The target is a DUF4136 domain-containing protein from an unclassified Deinococcus, and the sequence here may cover just one domain. The site is mostly a set of beta strands and their flanking loops, with a little helix at one side.

Target sequence: MRRLLALTALLPPTVHAAPTVRAPNLAALNQGQILCYDAIVEIDRREDAPKVRQAEEQIAAALRGLGLRAQEFDAAERCHRVLAFTFRMNNIGAPMLYKASLELQTLMAYDGDVDINVATIWDTEHWGADRQEVTPARVSALFREILTEQLQTFKDDYRSLASAGSRS

Starting minibinder, 87 residues: MKPLKVKYLSASGKELTVEIPAEVLEYLLQFPDEFKFFRIPVTLPDGTIATITIPREILENVDELGDNDGDLLDDGVKVDHRRYRFR

Predicted complex (target, then binder):
Amino acid sequence: MRRLLALTALLPPTVHAAPTVRAPNLAALNQGQILCYDAIVEIDRREDAPKVRQAEEQIAAALRGLGLRAQEFDAAERCHRVLAFTFRMNNIGAPMLYKASLELQTLMAYDGDVDINVATIWDTEHWGADRQEVTPARVSALFREILTEQLQTFKDDYRSLASAGSRS
Amino acid sequence: MKPLKVKYLSASGKELTVEIPAEVLEYLLQFPDEFKFFRIPVTLPDGTIATITIPREILENVDELGDNDGDLLDDGVKVDHRRYRFR
């Protein structure tokens, strides 16, 4: 009967955005395996296919720039690691609300559960609101800004592994 | 109430196990029934921190769970990578 003081167990729906703390977990990507990637963009409960394609292109370019072998996620293919981007906005009506995350997933299963799930070993999250519905141009700008920022955080964290000097 | 065992695929590609203590599970069950799943940070055996999603149903039935000897590297089992990405 021990009291375990979990660092952040008090707010279960909250996703942590502390990339420097989890940057060491990106060492998983140095194993030479193909990294799968996936993007979800939903605006007002509808998929925005052009923005999905934009996200996929930018993610692929970022991974290539880091020298990582990557492929688009295929639902029929098993991926051990997935870099997953999610952007969701409710814009119609006030207030406008959005949440976006970029996360690295690995495989996980609970004891007694036959299904295989995922756990997040790295992530960055951004959310916000506006009192008023925003224009389509503002939606596109937010999407681009957030995607660029989250990919830059990922790149900075990954590159920090090369300069750490303490990979024992 | 017994602790919840979780298997995960480590950075080196090995299956490792971590336990979620019973007192954490009991705390989570105090939340209203509207909370259908919980996202919690877990310190893994190698010292890294992962976020896992625990469905409320798993917590409610933890004492009835059997051992799971499943192989995370078995490519025959499909994985829903999107299941909890929203909410």

The structures and every gain or loss in binding are computational predictions, with no measurement to confirm them.

The binder's first and fourth strands make backbone hydrogen bonds to the target, while a long C-terminal loop, its tail, reaches across hydrophobic and charged patches. All mutations are in the binder, and each mutant is made from and compared with the best design so far.

## Mutant 1: H81Y

His81, in the binder's tail, sits against target Phe73, Cys79, Val82 and Val118, and its backbone hydrogen bonds to target Gln105. With tyrosine here, the design is predicted to bind much more weakly. No reliable bound arrangement emerges, so perhaps the larger ring is hard to accommodate in this sequence context.

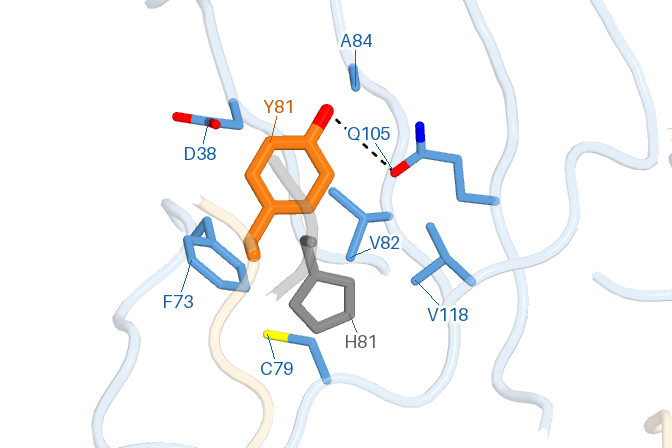
H81Y, with the old side chain in gray, the new one in orange, and target residues including Phe73, Cys79, Val82 and Val118 in blue. Throughout, dashed lines are the polar contacts of just the one model drawn; the text counts only contacts that most of the models share.

## Mutant 2: R82W

Binder Arg82 forms a salt bridge with target Asp38 and leans on target Ile40. The modelled interaction gets weaker with tryptophan, which finds no lasting partner. The binder shifts, gaining a salt bridge from its Arg39 to target Glu103 but losing some packing on target Leu107 and Ile116. Removing the positive charge beside Asp38 probably contributes.

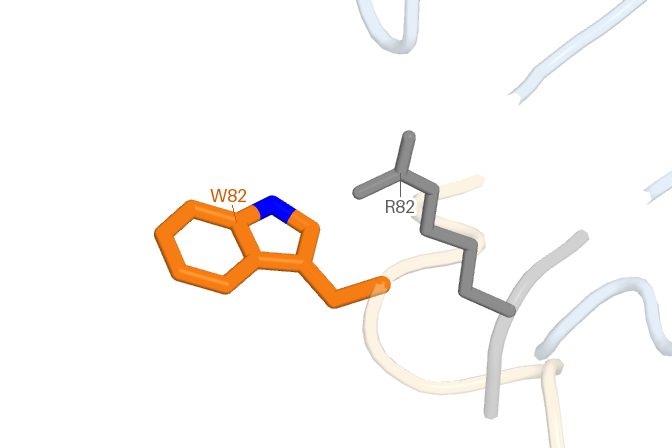
R82W, with the old binder laid onto the new pose and no target residue near enough to draw.

## Mutant 3: K5R, R82H, R85A

Lys5, in the binder's first strand, pairs backbones with target Asp111, while tail residues Arg82 and Arg85 both form salt bridges with target Asp38. This mutant is expected to be a much weaker binder, and its placement is uncertain. Losing both arginines at Asp38 is a plausible cause, though the three mutations cannot be separated.

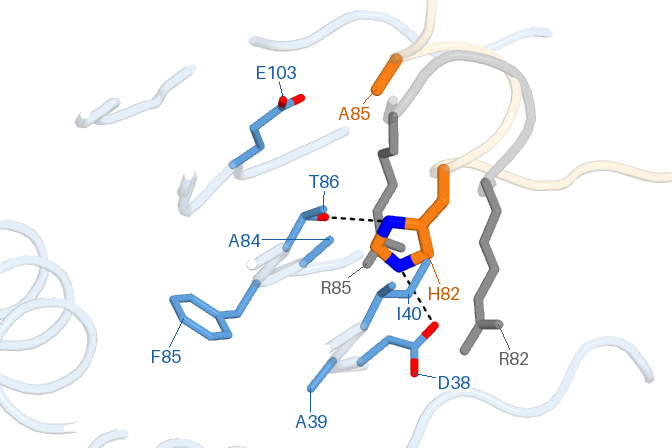
R85A and R82H near target Asp38, Ile40, Ala84 and Thr86.

## Mutant 4: L28K

Leu28 lies in the binder's first helix and has no consistent contact with the target. The lysine mutant is predicted to bind worse, with no well-defined complex. Interface contacts do not explain this, though a new charge might disturb the binder's own packing.

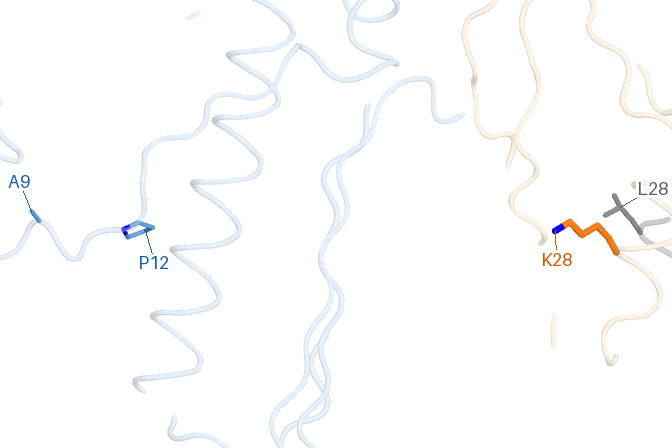
L28K with target Ala9 and Pro12.

## Mutant 5: R83L

Arg83, in the binder's tail, hydrogen bonds to target Asn117. Replacing it with leucine is predicted to be damaging, and the binder no longer docks reliably. Leucine's side chain cannot hydrogen bond, so it probably suits this polar spot poorly.

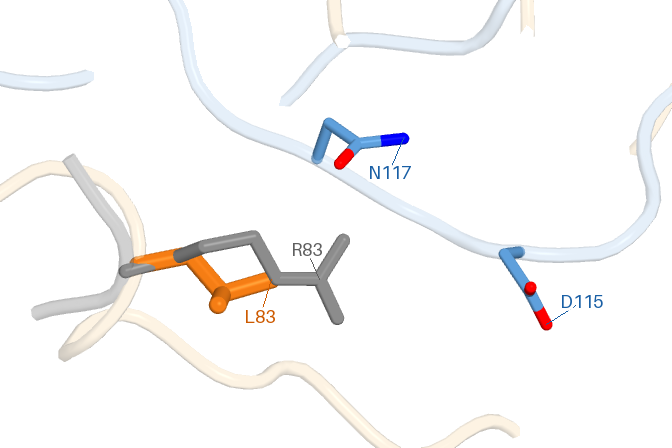
R83L beside target Asp115 and Asn117.

## Mutant 6: Y8P, Y27F, R83I

Binder Tyr8 rests on target Met108, Tyr27 in the binder's first helix has no regular partner, and binder Arg83 bonds to target Asn117. The modelled interaction gets much weaker, leaving no trustworthy structure. Proline lacks a backbone NH and could disrupt the first strand, while isoleucine, like leucine before it, removes polarity at position 83.

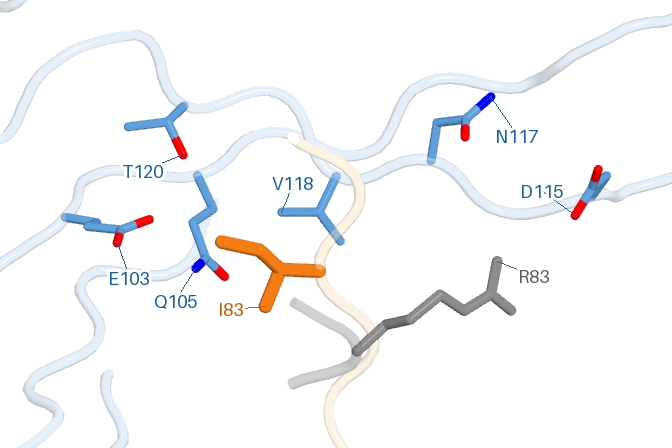
R83I near target Gln105, Asp115 and Asn117.

## Mutant 7: F31Y, T51S, D75Q

Binder Phe31 is a loop residue with no persistent target contact. Thr51, in the fourth strand, hydrogen bonds to target Arg22 and pairs backbones with target Thr120, and tail residue Asp75 lies against target Arg78. The mutant is predicted to bind far worse and cannot be placed with confidence. Serine's lower strand preference or the lost negative charge near Arg78 could each matter.

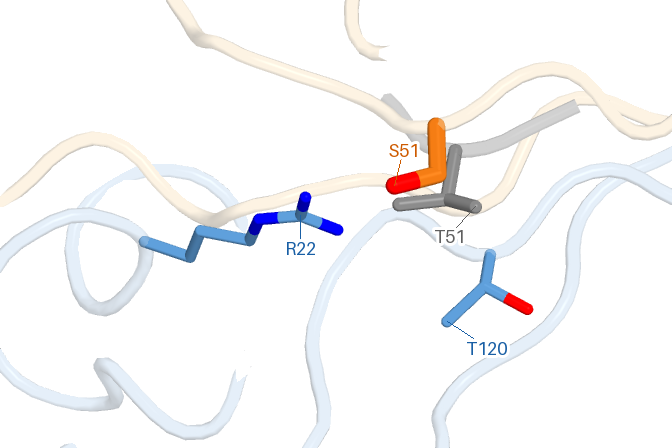
T51S with target Arg22 and Thr120, the mutant laid onto the earlier pose.

## Mutant 8: A50E

Ala50, also in the binder's fourth strand, touches target Ile121. Glutamate here is predicted to be severely damaging, and no clear binding mode remains. The likely trouble is a long, charged side chain where a methyl group meets a hydrophobic surface.

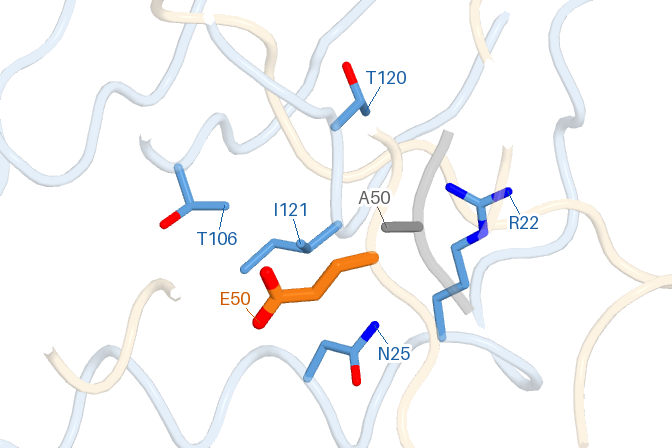
A50E overlaid on the earlier pose, near target Arg22, Asn25 and Ile121.

## Mutant 9: L4D, I54L, F86L

Binder Leu4 and Ile54 meet target Tyr110 from the first and fourth strands, and tail residue Phe86 covers target Ile40, Glu42, Thr86 and Arg88. The combination is expected to be a far weaker binder, with no dependable pose. Aspartate against an aromatic ring looks the harshest change, but both new leucines could also spoil the fit.

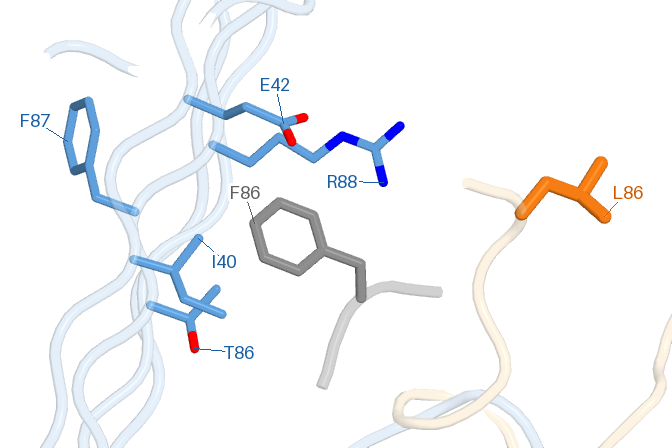
F86L overlaid on the earlier pose, with target Ile40, Glu42, Thr86 and Arg88.

## Mutant 10: I58V, G76D, H81Y

Ile58, in the binder's second helix, has no stable target contact. In the tail, Gly76 grazes target Arg78, and His81 sits among target Phe73, Cys79, Val82 and Val118. This mutant is predicted to bind much more tightly and replaces the starting design as the best design so far, carrying all three mutations forward.

Binder Val58 now meets target Tyr110. Binder Tyr81 keeps histidine's packing partners and hydrogen bonds to the backbone of target Cys79. Binder Asp76 still only skims Arg78, although their charges are complementary. Elsewhere, binder Leu65 settles against target Asp111 and Gly112, and binder Lys78 pairs backbones with target Ile116, while binder Val6 and Thr53 let go of Tyr110.

H81Y alone is predicted to be very damaging, so context evidently matters. The other mutations may reposition the tail so that tyrosine fits, but none of the three can take sole credit.

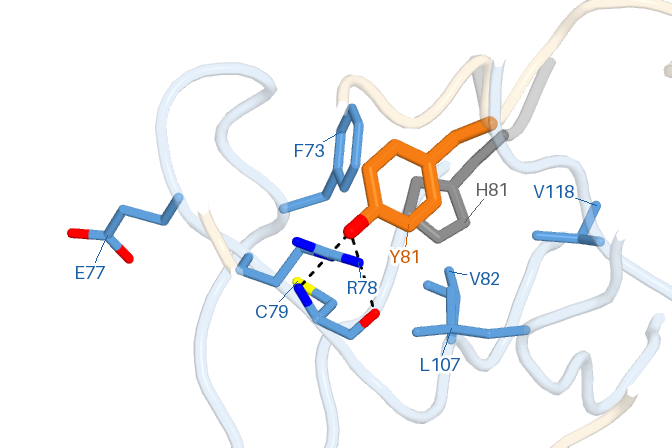
H81Y among target Phe73, Cys79, Val82 and Val118.

## Mutant 11: D67F

Binder Asp67 sits in a loop close to another negative charge, target Asp111. With phenylalanine, the modelled interaction gets far weaker and the docking becomes uncertain. The contacts do not explain this, since removing a repulsion ought to help. Aspartate may support the loop's shape, or the ring may be too bulky.

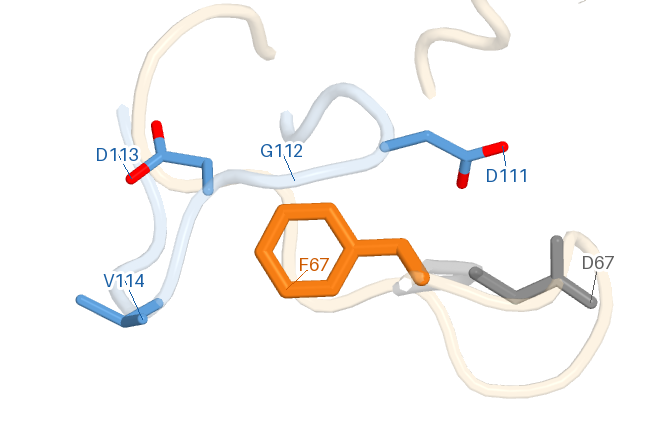
D67F overlaid on the earlier pose, beside target Asp111, Gly112 and Asp113.

## Mutant 12: T48Y, K78Y, R82K

Binder Thr48, in the fourth strand, touches target Asn25. In the tail, Lys78 pairs backbones with target Ile116, and Arg82 engages target Asp38 and Ile40. The mutant is predicted to bind much worse. Binder Tyr48 adds contact with target Pro24, but binder Tyr78 loses the backbone bond and binder Lys82 merely brushes target Asp74. A loosened tail is the likely cause, and positive charge alone does not preserve the Asp38 bridge here.

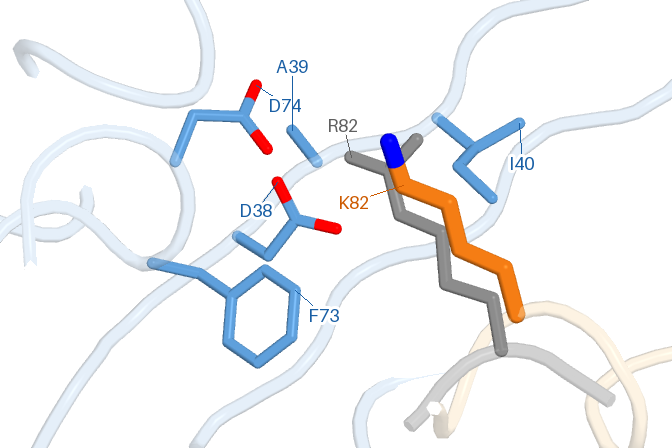
R82K with target Asp38, Ile40, Phe73 and Asp74.

## Mutant 13: L9E, V79I, Y81N

Binder Leu9 lies on target His80 and Leu107 and pairs backbones with the latter. Tail residue Val79 contacts target Arg78, Leu107 and Ile116, and binder Tyr81 occupies the patch around target Phe73. Together the mutations are predicted to be highly damaging, and no convincing complex forms. Charging position 9 and shrinking position 81 could both cost hydrophobic packing.

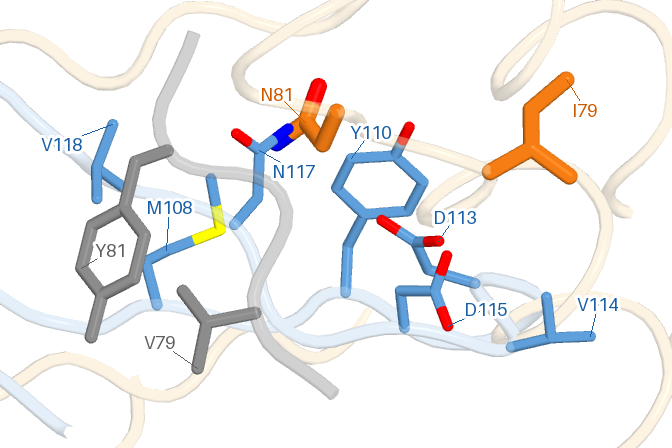
Y81N and V79I overlaid on the earlier pose, with target residues including Met108, Asp115, Asn117 and Val118.

## Mutant 14: K5R, I49F, Y81N

Binder Lys5 bonds through its backbone to target Asp111, as binder Ile49 does to target Arg22 and Asn25. Binder Tyr81 packs by target Phe73 and bonds to target Cys79. This mutant is predicted to bind far more weakly, and its position is unresolved. Y81N is a suspect because the previous mutant shares it, but neither isolates it.

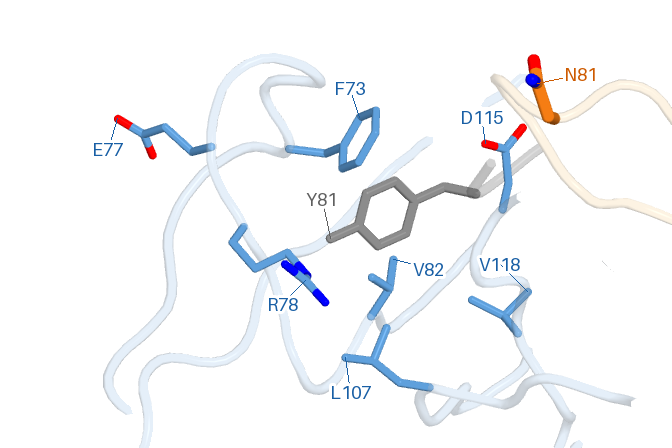
Y81N overlaid on the earlier pose, near target Phe73, Val82 and Val118.

## Mutant 15: S12T

Ser12, in the loop after the binder's first strand, makes only glancing contact with target Gln31. Threonine is predicted to be tolerated, with essentially no change, and is not kept. It touches Gln31 just as lightly, which may explain the indifference, although binder Ala11 loses a backbone bond to target Arg81.

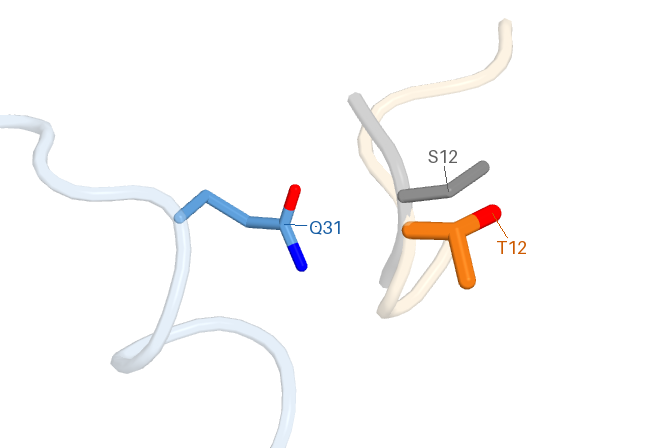
S12T beside target Gln31.

## Mutant 16: Y8I

Tyr8, in the binder's first strand, lies against target Met108. The isoleucine mutant is expected to be a stronger binder and becomes the best design so far. Ile8 keeps the Met108 contact, and neighbouring Leu9 gains packing and a backbone bond to target Arg81. Binder Ala11 trades target Ala28 and Arg81 for target Asn25, which binder Thr48 releases. Beta-branched isoleucine favors strands and may seat this one better.

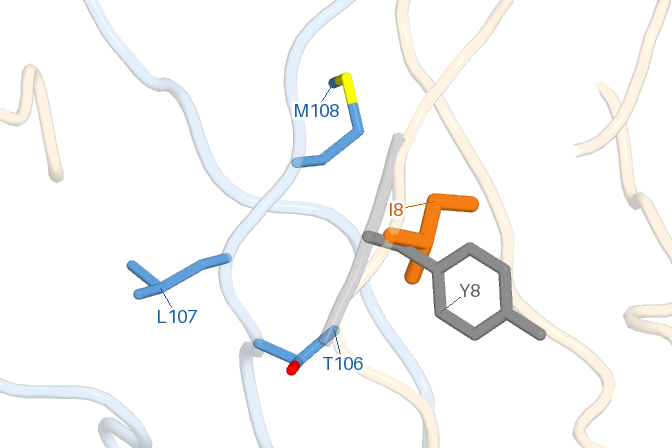
Y8I with target Thr106, Leu107 and Met108.

## Mutant 17: G13S

Gly13, in the binder's second strand, lightly brushes target Gln31 and Arg81. With serine the design is predicted to bind much worse and has no settled pose. Such faint contacts do not account for that, but the position may need glycine's small size or backbone freedom.

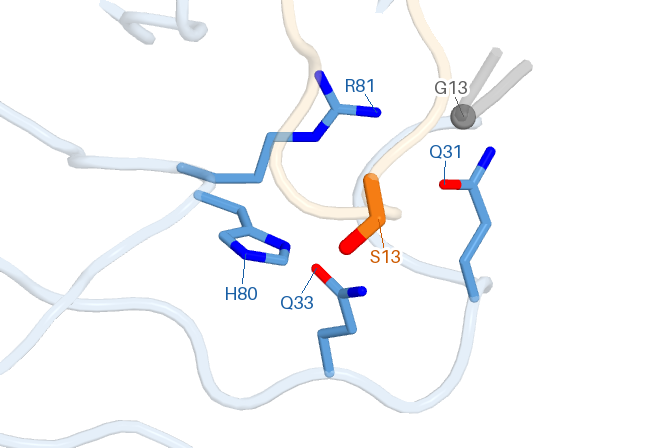
G13S overlaid on the earlier pose, near target Gln31, Gln33, His80 and Arg81.

## Mutant 18: K5R, K78E, Y81R

Binder Lys5 and Lys78 pair backbones with target Asp111 and Ile116, respectively, and binder Tyr81 rests on target Phe73, Cys79 and Val82. The modelled interaction gets weaker. Binder Arg5 and Arg81 retain their predecessors' contacts and add a little packing, but binder Glu78 loses the Ile116 bond and binder Arg85 loses its bond to the backbone of target Phe85. The cost may come from a less securely held tail, though no single mutation can be blamed.

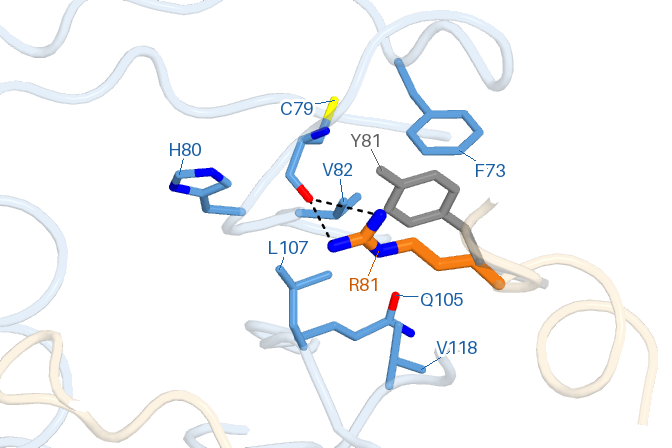
Y81R among target Phe73, Cys79, Val82 and Val118.

## What this target wants

The best design overall carries Y8I, I58V, G76D and H81Y. It is predicted to bind much more tightly than the start, with a confidently modelled interface.

Final sequence: MKPLKVKILSASGKELTVEIPAEVLEYLLQFPDEFKFFRIPVTLPDGTIATITIPREVLENVDELGDNDGDLLDDDVKVDYRRYRFR

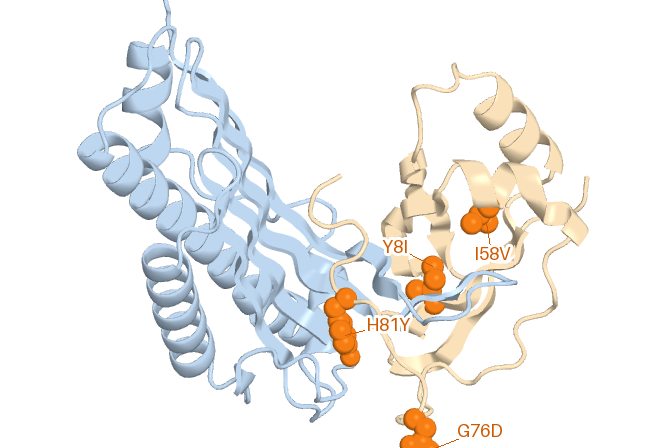
The final complex, with the target in pale blue, the binder in pale orange and side chains that differ from the start as orange spheres.

The predictions favor backbone pairing supported by hydrophobic side chains. Binder positions 5, 7 and 9 pair with target Asp111, Ala109 and Leu107, position 51 with target Thr120, and positions 78 and 80 with target Ile116. Isoleucine is preferred to tyrosine at binder position 8, against target Met108, while binder Leu4, Pro55 and Val58 supply nonpolar contact with target Tyr110.

In the tail, the predictions favor Arg82 and Arg85 facing target Asp38, and Arg83, which in the final model reaches target Asp113, Asp115 and Asn117. Position 81 appears to suit a ring against target Phe73 and Val82, with tyrosine favored only in the company of I58V and G76D.

The single mutants argue against glutamate at binder position 50, lysine at 28, serine in place of Gly13, and bulky hydrophobic residues at 67, 82 or 83. Less directly, the combinations argue against proline or acidic residues in the first strand, a small polar residue at 81, and changes that pull the tail's backbone away from target Ile116.